Editing a minibinder against CS6 fimbrial subunit B

The starting design is a 92-residue minibinder that lays its second strand alongside a strand of its target, CS6 fimbrial subunit B from Escherichia coli. All structures and outcomes here come from prediction rather than measurement.

Target sequence: GNWQYKSLDVNVNIEQNFIPDIDSAVRIIPVNYDSDPKLNSQLYTVEMTIPAGVSAVKIVPTDSLTSSGQQIGKLVNVNNPDQNMNYYIRKDSGAGKFMAGQKGSFSVKENTSYTFSAIYTGGEYPNSGYSSGTYAGHLTVSFYSN

Starting binder: GVTVEYDPKTDEIAVYTNDEEIPDEVFDVTLLAAKALLKNYGIKPGERRAAFSVELYTDENGNDRVFLTADIYELDDDGGEPLARLTADVKL

Modelled complex:
């Protein structure tokens, strides 16, 4: 079959007043792409280990286009900006697993790991499918104390 | 409106909405209120279901408020009377 290699470049912004160098709290794990993504499949996984003192989190695509109450992110091909993969963030288990991009917040336990999935909802691409290259986007994670 | 979901298996609460106009502090206040209601009632993780409802309103002094109701049920209950109805009325 034809192999199309795509890479993801997801910049994570962590919002907390006094932890500017939390570089290990959030990890982005791309899913391998041998072909175009299918509707409702995973583009990437977010692994999150909750820092001490944190009791709730919020996670949204930074440049999301809100439509009918959904926060929809985009991964945009850096060399073909008319090509994009749209997605929402879903909590993988527990409370909030039925969210489909609605804005909100989740209770969490410190020193506990959680996963979230970026779920593909379609995009813009030529009839031949997505071009090779880097698809880039931004994700904001907010940690709340007390 | 605002949805509050409680998962007894994980003892987790999620607060979310389809309405863009609801400000972010509603989620923080509602989340804390929901945690407090369950803690004050004495629910242990995995012990009970809780069904929440949320009303946002403005009081006579112009303060925006959250009225939160939690109906507590046995895990296996599929239509009976709740064991308790808990309420909180919190200023944003």

Binder residues Ile13, Val15 and Thr17 form backbone hydrogen bonds with target Ser107, Ser105 and Lys103, respectively. The binder's first helix adds packing through Phe27 and Leu31, while its Glu12 and Asp24 form salt bridges with target Lys91 and Lys58.

The first candidate is E12H+N18Y+D19E. Binder Glu12 pairs with target Lys91, while in the binder's loop Asn18 bonds to the backbone of target Gly69 and Asp19 grazes target Lys103. The predicted outcome for binding is a large decline. No reliable binding arrangement emerges. Losing the salt bridge may contribute, but the three edits cannot be separated.

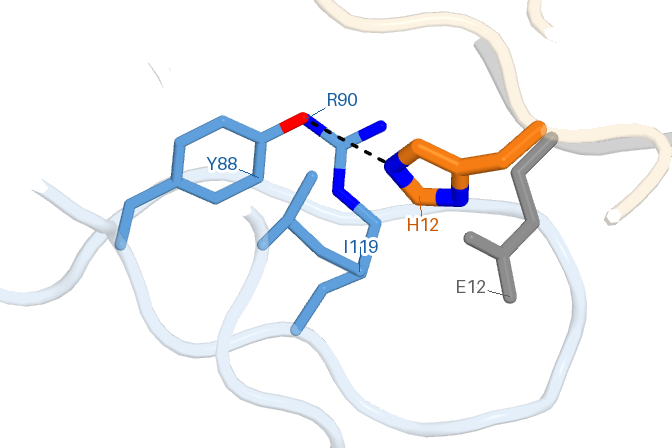
E12H on superimposed binders, with the old side chain gray, the new one orange, and target Tyr88, Arg90 and Ile119 blue. Here and below, any dashes link polar atoms that lie close in one sampled model; some don't hold up in repeat predictions, and the text doesn't count them.

The next candidate, E21N+F27P, replaces binder Glu21, which has no lasting target contact, and Phe27, which rests against target Lys103 and Gly104. Predicted recognition improves over the starting design, and both edits are kept. Pro27 still touches Gly104, binder Asp28 gains a hydrogen bond to target Ser105, and binder Leu31 extends its packing to target Ser105 and Phe106. A smaller residue at position 27 may let the helix settle closer, offsetting the loss of Asp24's bridge to target Lys58 and of a hydrogen bond from binder Glu20 to target Lys103.

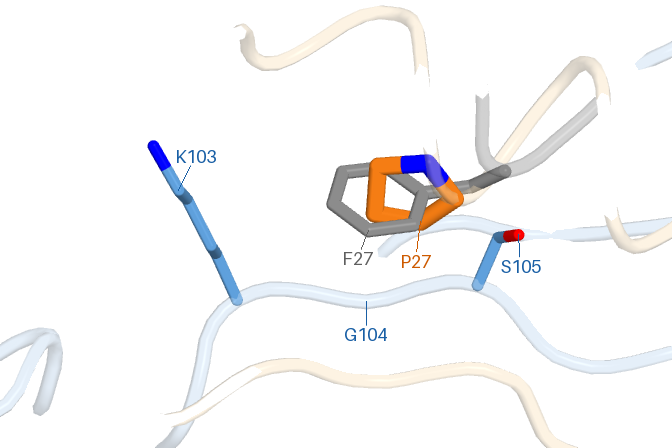
F27P beside target Lys103, Gly104 and Ser105.

D24Y+L31F alters binder Asp24, now paired with target Lys103, and Leu31, which covers target Ser105 through Ser107. These edits greatly weaken predicted affinity. The binder can no longer be placed with confidence, perhaps because of the lost charge, the added bulk, or both.

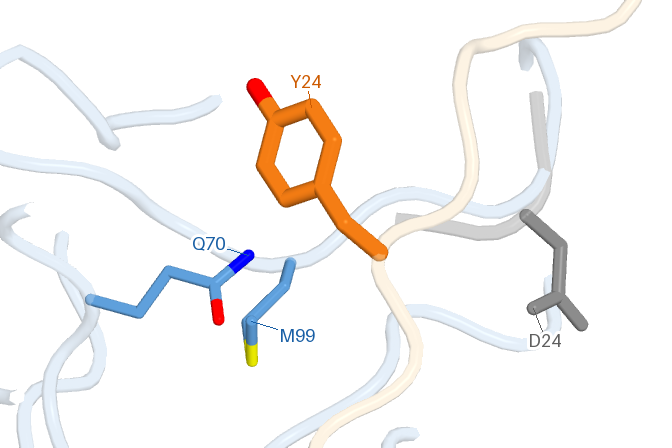
D24Y on superimposed binders, with target Gln70 and Met99.

E20P changes a binder loop residue that lies against target Ser67. The modelled result is better binding, and the edit is carried forward. Pro20 contacts target Gly69 instead. Proline restricts the backbone and may favor a useful loop shape.

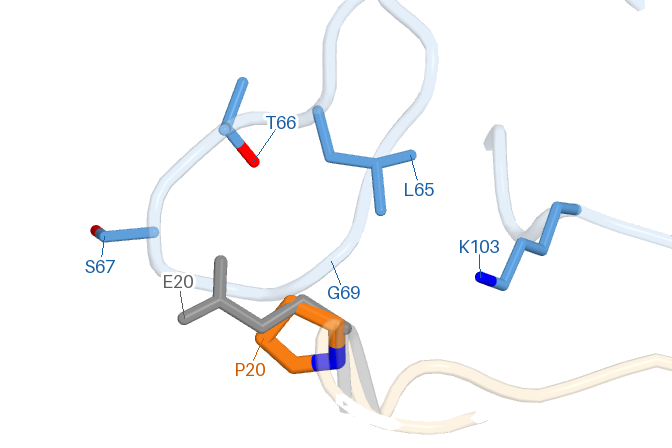
E20P near target Thr66, Ser67, Gly69 and Lys103.

L31Y replaces only the binder leucine lying across target Ser105, Phe106 and Ser107. Predicted recognition is far poorer than in the best design so far. The binder's placement becomes uncertain, suggesting that an aromatic ring fits badly between its helix and the target strand. The earlier candidate containing L31F is consistent with this.

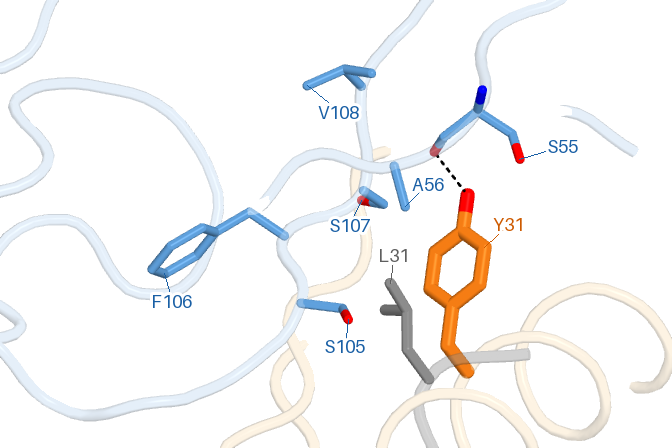
L31Y with target Ser55, Ala56, Ser105, Phe106 and Ser107.

V15H+I22D changes two binder residues that bond through their backbones, Val15 to target Ser105 and Ile22 to target Lys103. The pair sharply lowers expected affinity, leaving no dependable arrangement. Backbone bonds need no particular side chain, but these hydrophobic residues may hold the backbone in position, and valine is well suited to strands.

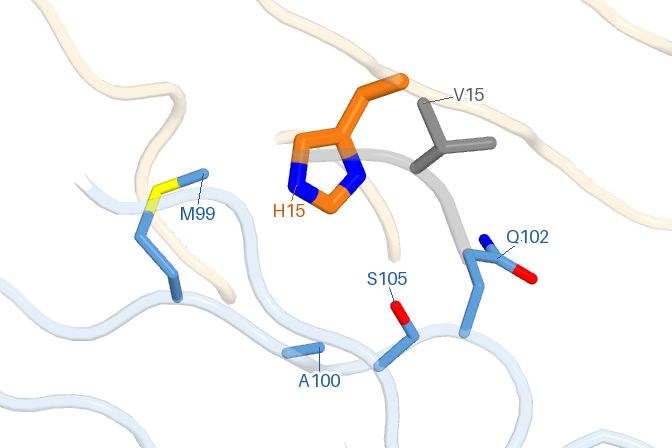
V15H with target Met99, Ala100, Gln102 and Ser105.

P20E+N40K+K91V restores glutamate where binder Pro20 touches target Gly69, and replaces binder Asn40 and Lys91, neither in steady contact with the target. The outcome is a slight improvement in predicted binding, and all three edits stay. Glu20 only brushes the target, while binder Asn18 gains packing against target Gln102. These contacts do not identify the helpful edit, but proline is evidently dispensable here.

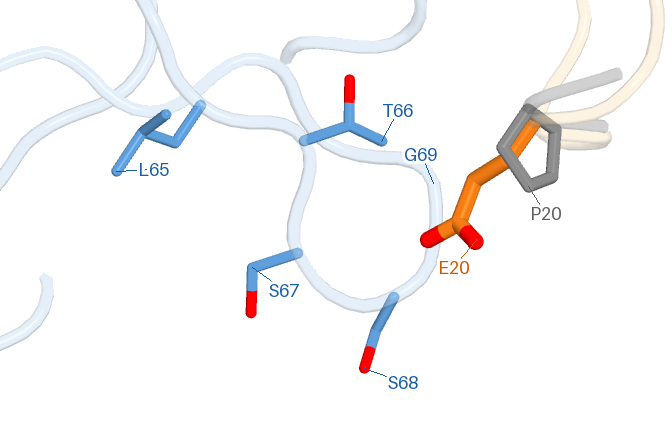
P20E beside target Leu65 through Gly69.

I13F+Y16F edits the binder's pairing strand, where Ile13 bonds to target Ser107 and Tyr16 rests on target Met99 and Gln102. Modelled recognition is poorer than in the best design so far. Both phenylalanines keep those contacts, and Phe13 adds packing. Elsewhere, binder Glu12 trades a bond to target Ala95 for contacts with target Lys109 and Tyr114, and the helix loses contacts with target Ser105 and Ser55. Extra bulk may nudge the helix away, although the missing hydroxyl could also matter.

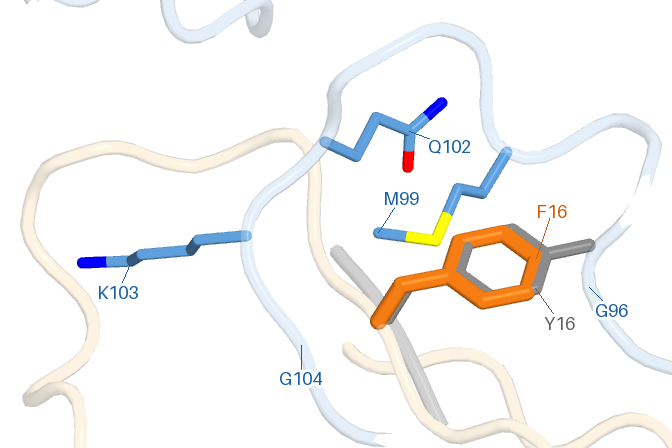
Y16F with target Gly96, Met99 and Gln102.

D19Q+K35T replaces binder Asp19, at the fringe of target Lys103, and binder Lys35, which hydrogen-bonds to target Ser55. This leaves predicted affinity about as it is, and neither edit is kept. Gln19 remains peripheral and Thr35 makes no steady contact. The bonds to Ser55 may be worth little, or a shift of binder Glu12 toward target Lys109 and Tyr114 may compensate.

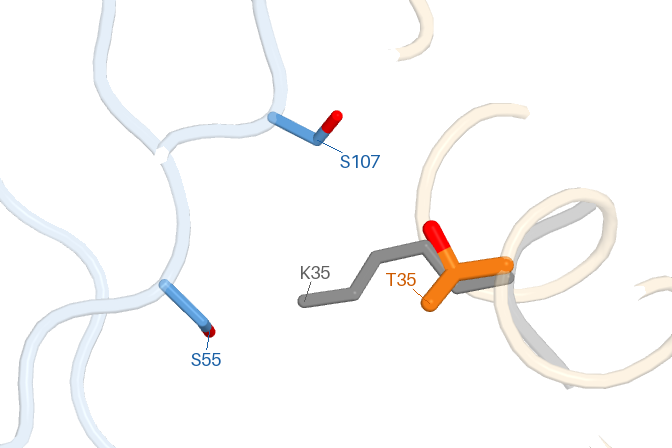
K35T near target Ser55 and Ser107.

K35M+A51E changes the same Ser55-bonded lysine, along with binder Ala51, which lies outside the interface. The computed outcome for binding is an improvement, and both edits are retained. Met35 nestles against target Ser55 and Ser107, while Glu51 makes no lasting contact. Methionine may supply reach that threonine lacks, without the cost of partly burying lysine's charge.

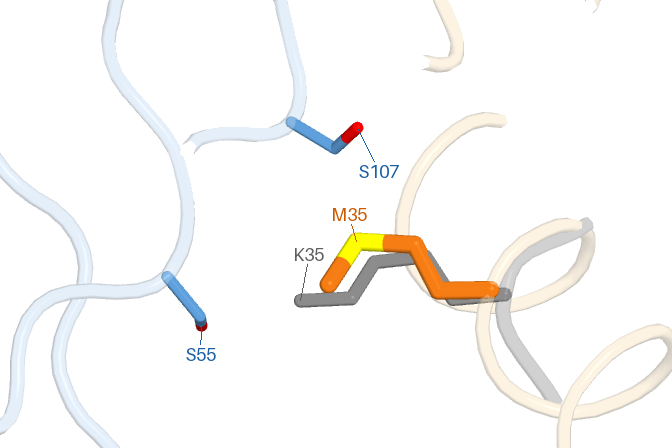
K35M near target Ser55 and Ser107.

E25A+I43A shortens binder Glu25 and Ile43, neither of which steadily touches the target. Predicted recognition roughly equals that of the best design so far, which stands. The alanines also stay out of contact, probably explaining the small effect.

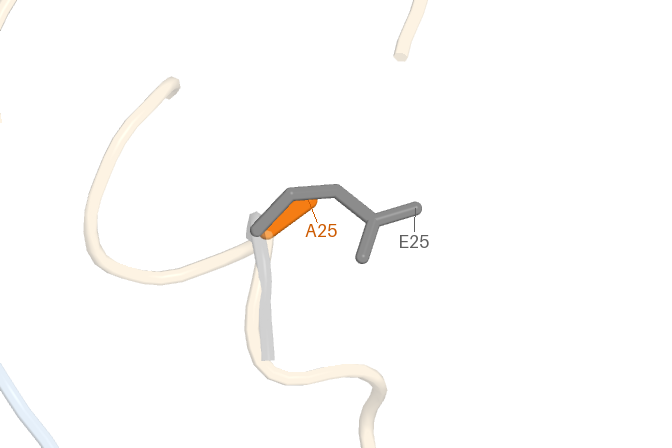
E25A, with no target residue near enough to draw.

E12H+D24Y replaces two binder acids: Glu12, which pairs with target Lys91 and touches target Tyr114, and Asp24, which pairs with target Lys103. The combination severely weakens predicted affinity, and no trustworthy placement results. Every candidate containing either edit fares badly, suggesting that these salt bridges matter, although neither edit is tested alone.

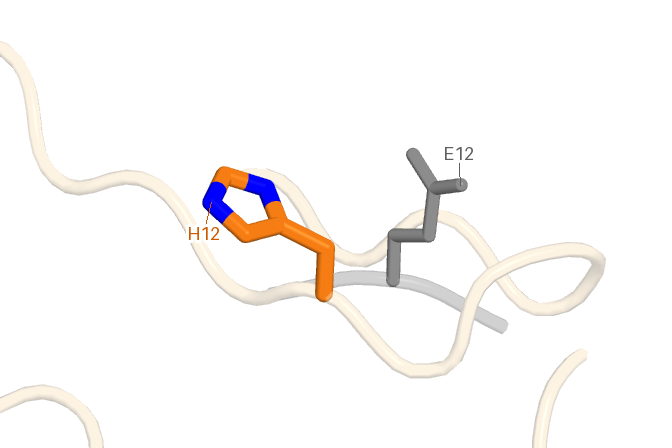
E12H on superimposed binders, with no target residue near enough to draw.

I13H changes the binder residue whose backbone bonds to target Ser107. The expected outcome is essentially no change in binding, and isoleucine stays. His13 preserves those bonds, which may explain the tolerance, while a few contacts are gained and lost elsewhere.

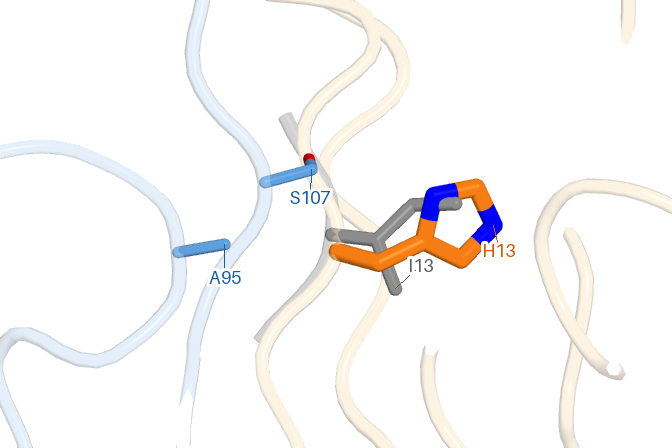
I13H with target Ala95 and Ser107.

L32M+E51R alters binder Leu32, which leans on target Tyr144, and reverses the charge of binder Glu51, outside the interface. Modelled recognition is about equal to that of the best design so far, and the edits are dropped. Met32 only skims target Ala56 and Asn146, and Arg51 makes no steady contact. Neither the Tyr144 packing nor the charge at position 51 appears decisive.

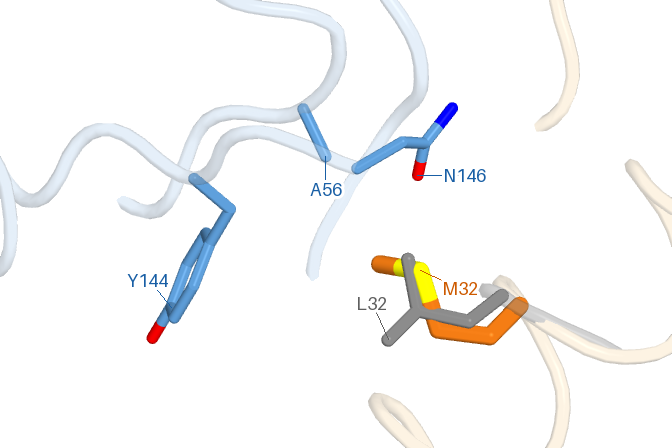
L32M with target Ala56, Tyr144 and Asn146.

The best design overall carries E21N+F27P+K35M+N40K+A51E+K91V, with position 20 back at glutamate. It is predicted to bind far better than the start, through a confidently modelled interface.

Final binder: GVTVEYDPKTDEIAVYTNDENIPDEVPDVTLLAAMALLKKYGIKPGERRAEFSVELYTDENGNDRVFLTADIYELDDDGGEPLARLTADVVL

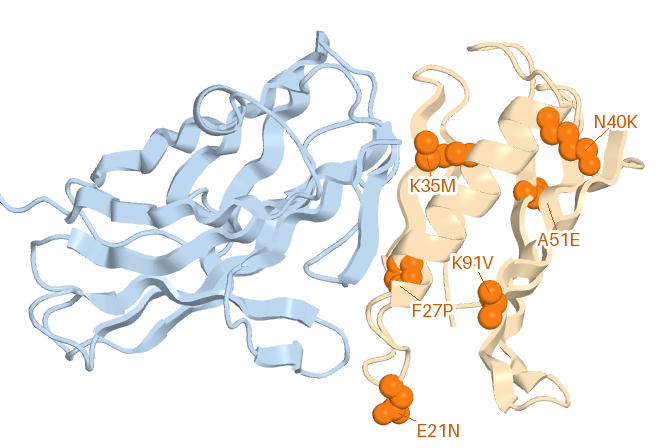
The final complex, with the target pale blue, the binder pale orange, and side chains that differ from the start as orange spheres.

For this target, the predictions favor a binder strand whose positions 13, 15 and 17 pair with target Ser107, Ser105 and Lys103, with binder Tyr16 resting on target Met99 and Gln102. They favor acids at binder positions 12, 24 and 28, facing target Lys91, Lys103 and Lys58. Along the binder's helix, they prefer compact proline at 27, leucine at 31 and long, uncharged methionine at 35, although the proline and methionine each arrive with a second edit.

The clearest thing to avoid is an aromatic ring at binder position 31. Evidence from combined edits also argues against removing the acids at 12 and 24, making 15 and 22 polar, or placing phenylalanine at both 13 and 16.